User: Which surface of the bacterial DUF3303 domain-containing protein does this minibinder cover?

Target: MNQDQLAEKCVFNYKDTAMKFMITWSTHTANRHDVFQTFAAMTDADHETDHPGVTVIGRWHDLAAGTGVAICESDDAAAVQGWGLNWNGAIDVEVRSVLDDQEARDVIRNRLGSE

Starting binder: SVEERKRKIKEEAESLLELRLKDGKGLGIFYKVAVRLINEMLEFIEDEEVDEEEFEEKEEEMLSILRSQRRLLEAYIERQRAQ

Co-folded model of the target and the binder:
Amino acid sequence: MNQDQLAEKCVFNYKDTAMKFMITWSTHTANRHDVFQTFAAMTDADHETDHPGVTVIGRWHDLAAGTGVAICESDDAAAVQGWGLNWNGAIDVEVRSVLDDQEARDVIRNRLGSE
Amino acid sequence: SVEERKRKIKEEAESLLELRLKDGKGLGIFYKVAVRLINEMLEFIEDEEVDEEEFEEKEEEMLSILRSQRRLLEAYIERQRAQ
């Protein structure tokens, strides 16, 4: 690896960190199974139009409770809100920012001065 | 008869599509998926190459979809009126 590759790596790490979000949702008893059936019917194309500008890291369903959680990345908080907006006519959605382990370590060390 | 059952499904599908276009846009992704599913259903029942056996294999699925989509729309409209 030459100096140009190292420089590009440093700039990429500094400038290209996407923000991470945790989305949680809760379905309502009255329409719960209909919401499930809509999700099960979605194609890859439906998903692409559902969350443009958002990369889903993982999505997990608690079908028994009618709830779930997803972790995603985006550089555009409005895109994540738009994803929630696509669903919140029928379910309750919360969005909050989160950090992975290394991101959390970096913030902690920077703010608390770990030495 | 198969022809009568096809006609009933078509009538319900067209009615629901009209309501979705008129009242369902606030449902976001639910609107888009519903419109696609209903249009696919209409294409299926109007396809001359679909015989009675193929229709009967899909009939219950189509009815289930139509009922589910109507419940979603009606619940959405009721929640809007309650606010």

Reply: A mostly helical patch. The binder's second helix lies across target Thr38, Ala41, Met42 and Trp87, beside the acidic Asp46 and Asp50. Its third helix runs past target Asn31, Asp34 and Gln37 and reaches the loop at Gly89. All structures and binding effects here come from computation, not measurement.

User: The start is our incumbent, the design to beat. Binder Ser64 grazes target Gln37, and binder Gln69 grazes target Thr38. Does p.Ser64Ala + p.Gln69Val favour or disfavour binding?

Reply: It is predicted to disfavour binding, and no reliable pose emerges. Both swaps remove hydrogen-bonding groups near polar target residues, which may matter, but this variant cannot separate them.

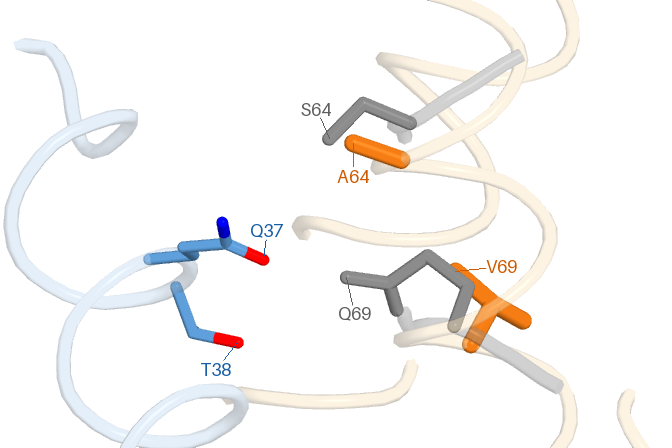
Binder swaps p.Ser64Ala + p.Gln69Val near target Gln37 and Thr38, with old side chains gray, new ones orange and target residues blue. Dashes in these pictures mark polar contacts in a single prediction; the discussion ignores those that don't recur across predictions.

User: Binder Leu27 brushes the target's Gly89 loop, Ile29 and Phe30 pack around target Trp87, and Arg36 forms a salt bridge with target Asp46. Is p.Leu27Ile + p.Ile29Ser + p.Phe30Tyr + p.Arg36Lys going to bind worse?

Reply: Yes, far worse in the prediction, with no trustworthy pose. Serine and tyrosine bring hydroxyls into a largely hydrophobic contact, a plausible cost, though the other swaps could contribute.

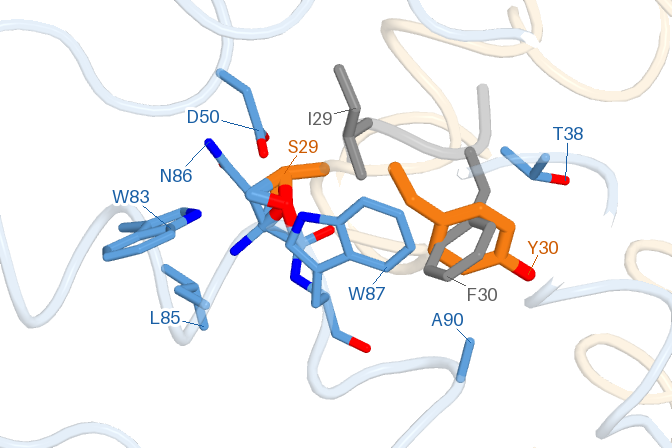
Binder p.Ile29Ser + p.Phe30Tyr near target Thr38, Asp50, Asn86 and Trp87.

User: Binder Ile38, in the second helix, has no steady target contact. Does p.Ile38Ser make the binder less effective?

Reply: No, it is predicted to be more effective, and becomes the incumbent. The serine makes no steady contact either, and binder Ser68 loses its hydrogen bond to target Gln37, so the contacts don't explain the gain.

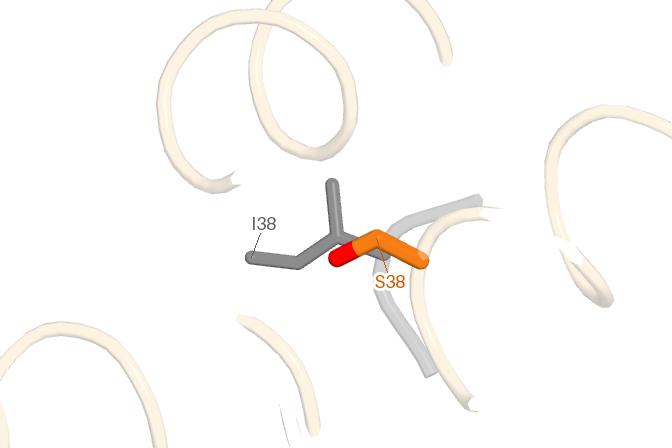
Binder p.Ile38Ser, with no target residue close enough to draw.

User: Binder Arg71 lies against target Asp34 and forms a salt bridge with it. Tag p.Arg71Lys as better, worse or a tie.

Reply: Worse, as modelled, and the pose becomes uncertain. Lysine keeps the charge, so charge alone seems insufficient. Arginine's longer reach and flat guanidinium group, which can grip both carboxylate oxygens, probably count.

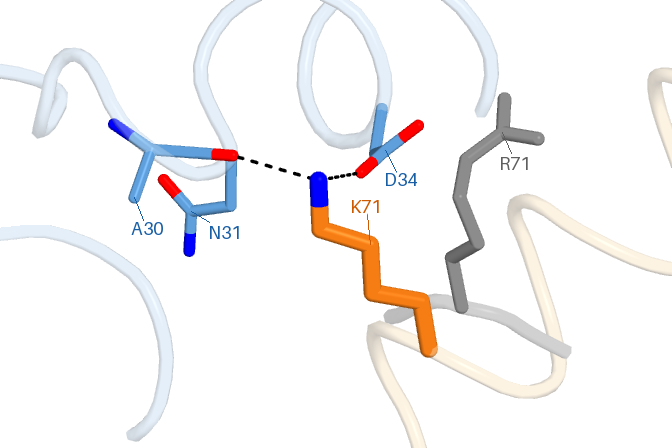
Binder p.Arg71Lys near target Ala30, Asn31 and Asp34.

User: In the binder's loop, Gly26 skims target Gly89 and Leu27 rests on it. How does p.Gly26Val + p.Leu27Gln look for binding?

Reply: Poor; predicted binding deteriorates, without a dependable pose. Valine may restrict a turn that needs glycine's flexibility, or glutamine may be too polar for this contact.

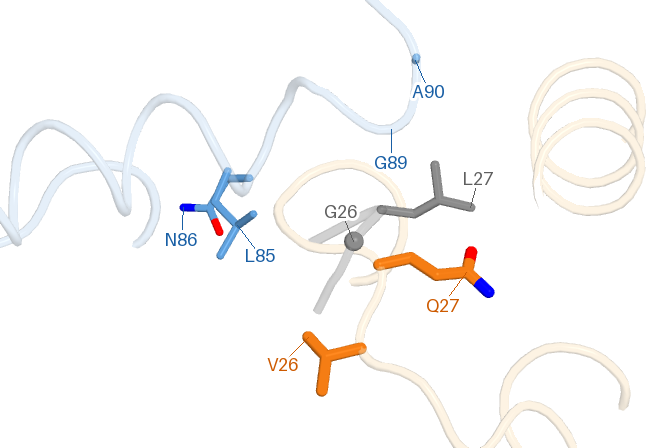
Binder p.Gly26Val + p.Leu27Gln near target Asn86, Gly89 and Ala90.

User: Binder Arg20, in the first helix, has no lasting target contact, and Ser64 still grazes target Gln37. Does p.Arg20Val + p.Ser64Ala push affinity up or down?

Reply: Up, by prediction, making this the incumbent. Neither new residue steadily touches the target, while binder Leu72 trades target Asn31 for Val35, so the cause is unclear. Since alanine is tolerated here, p.Gln69Val becomes the likelier culprit in the first variant.

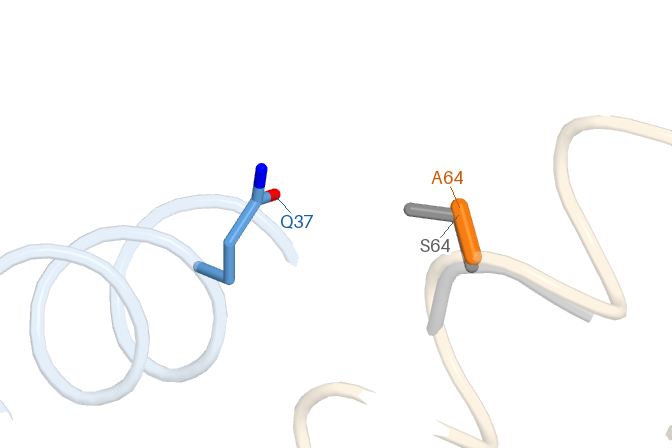
Binder p.Ser64Ala beside target Gln37.

User: Binder Leu27, Val33 and Leu37 sit on target Gly89, Thr38 and Ala41 respectively, and Arg71 pairs with target Asp34. Comment on p.Leu27Met + p.Val33Ala + p.Leu37Ile + p.Arg71Gln.

Reply: It strongly disfavours predicted binding, leaving no credible pose. Glutamine cannot form the salt bridge, and alanine offers target Thr38 less surface. Both are suspects, but neither is isolated.

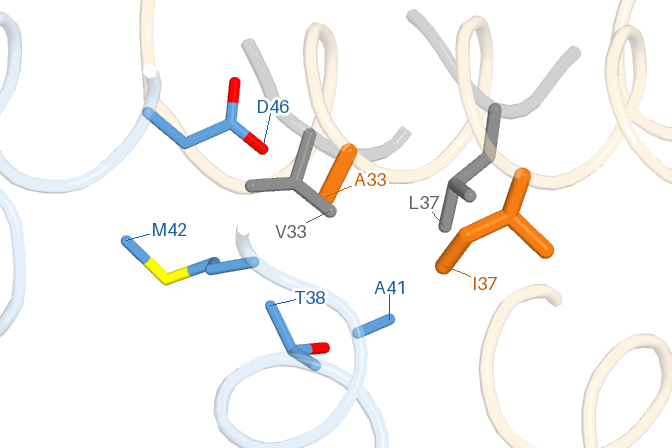
Binder p.Val33Ala + p.Leu37Ile near target Thr38, Ala41, Met42 and Asp46.

User: Binder Leu27 lies on target Gly89, Leu42 and Val50 have no steady contact, and Ser68 hydrogen-bonds to target Asp34 while touching Gln37. Will p.Leu27Met + p.Leu42Ile + p.Val50Ser + p.Ser68Ala bind worse?

Reply: No, it is expected to bind better, and all these swaps carry forward. Binder Ala68 nestles against target Asp34 and Gln37, so that hydrogen bond appears dispensable. Binder Met27 only brushes target Asn86, Ile42 and Ser50 stay off the interface, and Leu72 leaves target Val35. Alanine's preference for helices may help, but no swap earns sole credit.

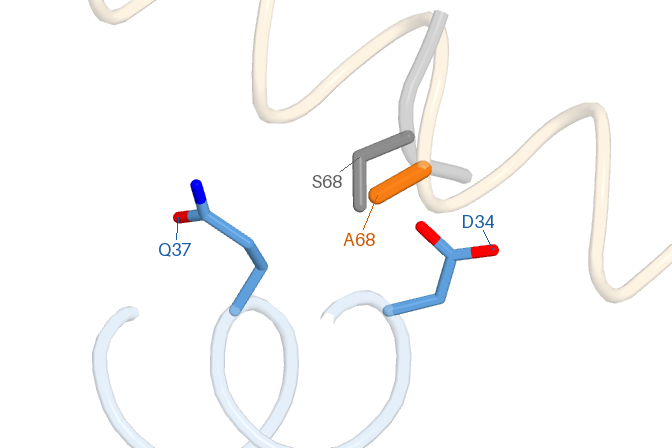
Binder p.Ser68Ala beside target Asp34 and Gln37.

User: Binder Gly28 skims target Asn86, and Phe30 packs against target Thr38, Trp87 and Ala90. Binder Arg36 engages target Asp46 and the Ala41 backbone, and Arg71 holds target Asp34. Is the binder less effective with p.Gly28Phe + p.Phe30Leu + p.Arg36Glu + p.Arg71Leu?

Reply: Yes, much less in the model, which settles on no pose. Neither salt bridge can survive, and glutamate would face a like charge at target Asp46. The added bulk in the loop and the lost aromatic ring may compound that.

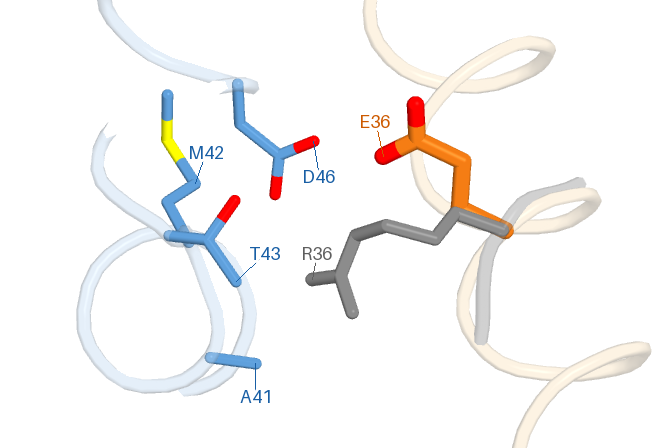
Binder p.Arg36Glu, laid onto the earlier design's pose, near target Ala41, Met42, Thr43 and Asp46.

User: Binder Ala68 touches target Asp34 and Gln37, and binder Leu72 also meets that aspartate. What tag does p.Ala68Leu + p.Leu72Phe get?

Reply: Worse, by a large predicted margin, with the placement unresolved. Both side chains grow where the helices already meet, so crowding is a reasonable guess.

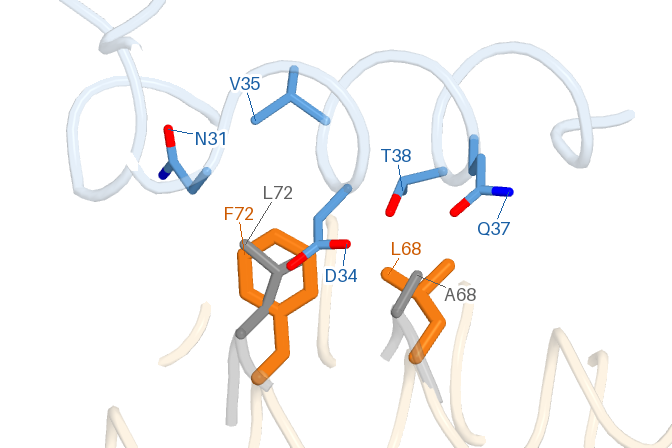
Binder p.Ala68Leu + p.Leu72Phe near target Asn31, Asp34, Gln37 and Thr38.

User: What is the outlook for p.Phe30Met + p.Ala68Gln? Binder Phe30 sits among target Thr38, Trp87 and Ala90, and Ala68 against target Asp34 and Gln37.

Reply: Very poor; computed binding falls sharply, and no convincing pose remains. Flexible methionine may fill the ring's space badly, and glutamine may again overcrowd binder position 68.

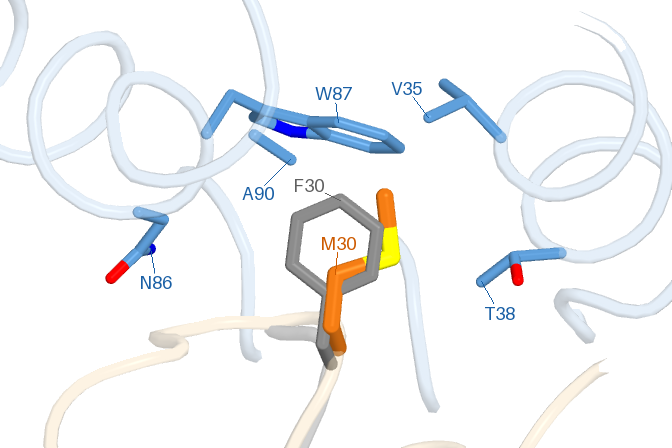
Binder p.Phe30Met near target Val35, Thr38, Trp87 and Ala90.

User: Binder Val33 covers target Thr38, and Arg71 bridges to target Asp34. Which way does p.Val33Asn + p.Arg71Tyr move affinity?

Reply: Steeply down, according to the prediction, and the docking is unreliable. Tyrosine has no positive charge for the aspartate, while asparagine puts a polar amide into a nonpolar contact. Either could be responsible.

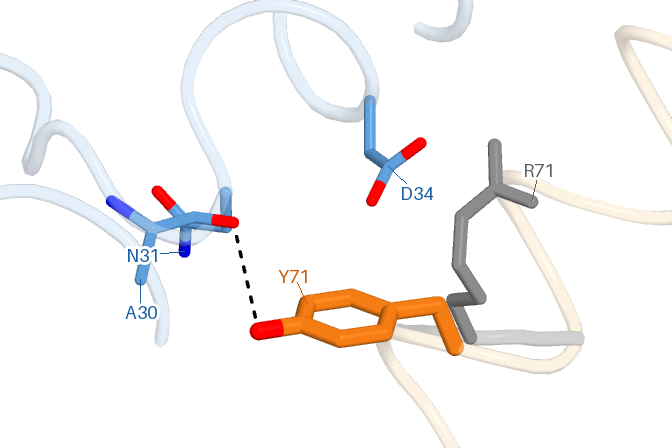
Binder p.Arg71Tyr near target Ala30, Asn31 and Asp34.

User: Binder Ile29 packs on target Met42, Asp50, Asn86 and Trp87, with a backbone-to-backbone hydrogen bond to that asparagine. Does p.Ile29Met favour binding?

Reply: It disfavours binding in the model. Yet methionine keeps all those contacts and also reaches target Asp46, so lost contacts are not the explanation. Perhaps the stiffer, branched isoleucine fits with less loss of freedom.

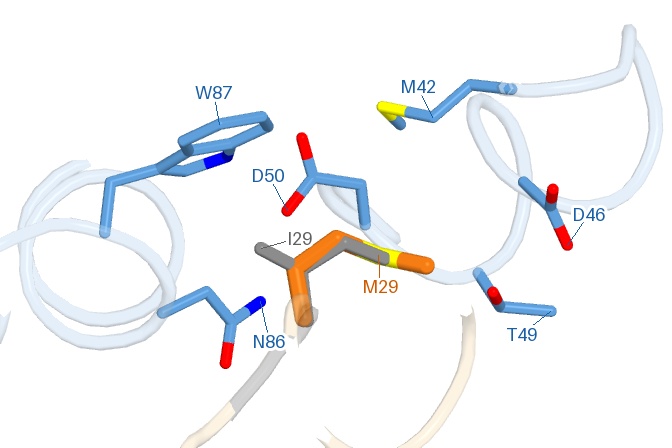
Binder p.Ile29Met among target Met42, Asp46, Asp50, Asn86 and Trp87.

User: Binder Arg71 and Leu72 both press on target Asp34, the arginine through a salt bridge. Should p.Arg71Glu + p.Leu72Ser bind worse?

Reply: Yes, it is predicted to be far worse, with no well-defined pose. Glutamate probably repels the aspartate, and serine gives up most of leucine's packing surface.

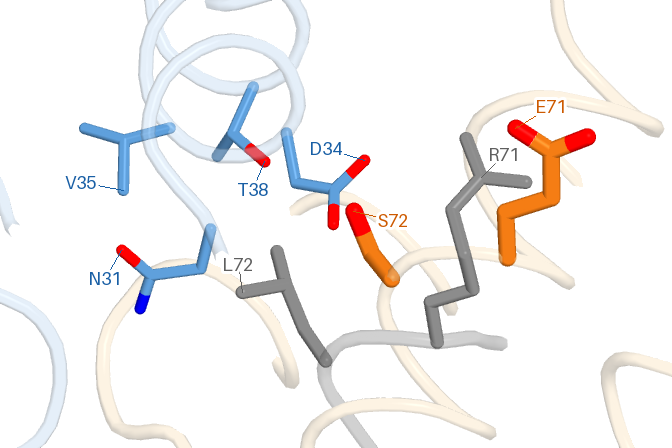
Binder p.Arg71Glu + p.Leu72Ser near target Asn31, Asp34, Val35 and Thr38.

User: Binder Val33 rests on target Thr38, and binder Arg79 hydrogen-bonds to the backbone of target Gly89. Does p.Val33Ala + p.Arg79Ile render the binder less effective?

Reply: Yes, far less effective as computed. Binder Ala33 now scarcely reaches target Thr38, and Ile79 has no steady contact. Both the thinner packing and the missing hydrogen bond could contribute.

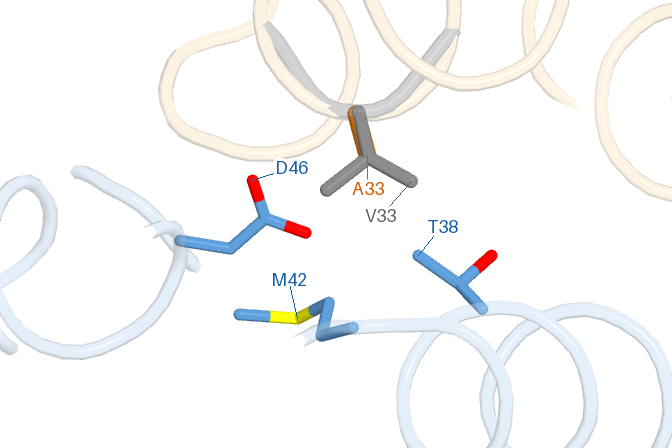
Binder p.Val33Ala near target Thr38, Met42 and Asp46.

User: Binder Met27 brushes target Asn86, and binder Ile65 only just reaches target Gln37 and Ala41. Is p.Met27Phe + p.Ile65Tyr better, worse or a tie?

Reply: Better in the prediction, so it becomes the incumbent. Binder Phe27 packs on target Gly89 and Ala90, and Tyr65 on target Gln37, Ala40 and Ala41. Small target residues likely leave room for flat rings to lie close, though the share of each swap is unknown.

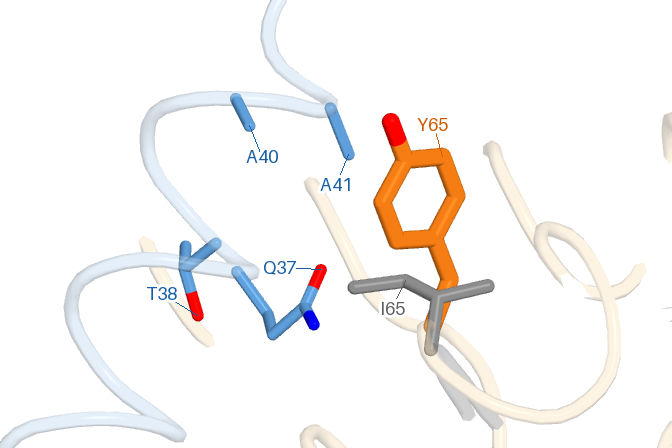
Binder p.Ile65Tyr near target Gln37, Thr38, Ala40 and Ala41.

User: Which design is best overall?

Reply: That one, with a confidently modelled interface and far better predicted binding than the start. It carries p.Arg20Val + p.Leu27Phe + p.Ile38Ser + p.Leu42Ile + p.Val50Ser + p.Ser64Ala + p.Ile65Tyr + p.Ser68Ala.

Final binder: SVEERKRKIKEEAESLLELVLKDGKGFGIFYKVAVRLSNEMIEFIEDEESDEEEFEEKEEEMLAYLRAQRRLLEAYIERQRAQ

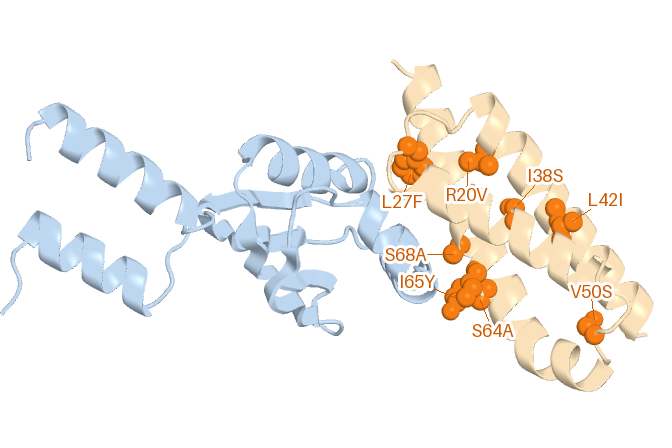
The whole final complex, with the target pale blue, the binder pale orange and side chains that differ from the start as orange spheres.

User: So what does this target want from a binder?

Reply: The predictions favour a hydrophobic centre, with binder Ile29 and Phe30 around target Trp87, Val33 on target Thr38 and Leu37 on target Ala41. Arginines flank it, binder Arg36 pairing with target Asp46 and Arg71 with target Asp34. Binder Gln69 and Arg79 supply hydrogen bonds to target Thr38 and the Gly89 backbone. They also favour a small residue at binder position 68, leucine at 72, and aromatic rings at 27 and 65 over the target's glycine and alanines.

The clearest things to avoid are lysine at binder position 71 and methionine at 29, each tested alone. Less certainly, because those swaps come in groups, the predictions argue against removing or reversing the interface arginines' charges, making the centre smaller or more polar, and adding bulk at binder position 68.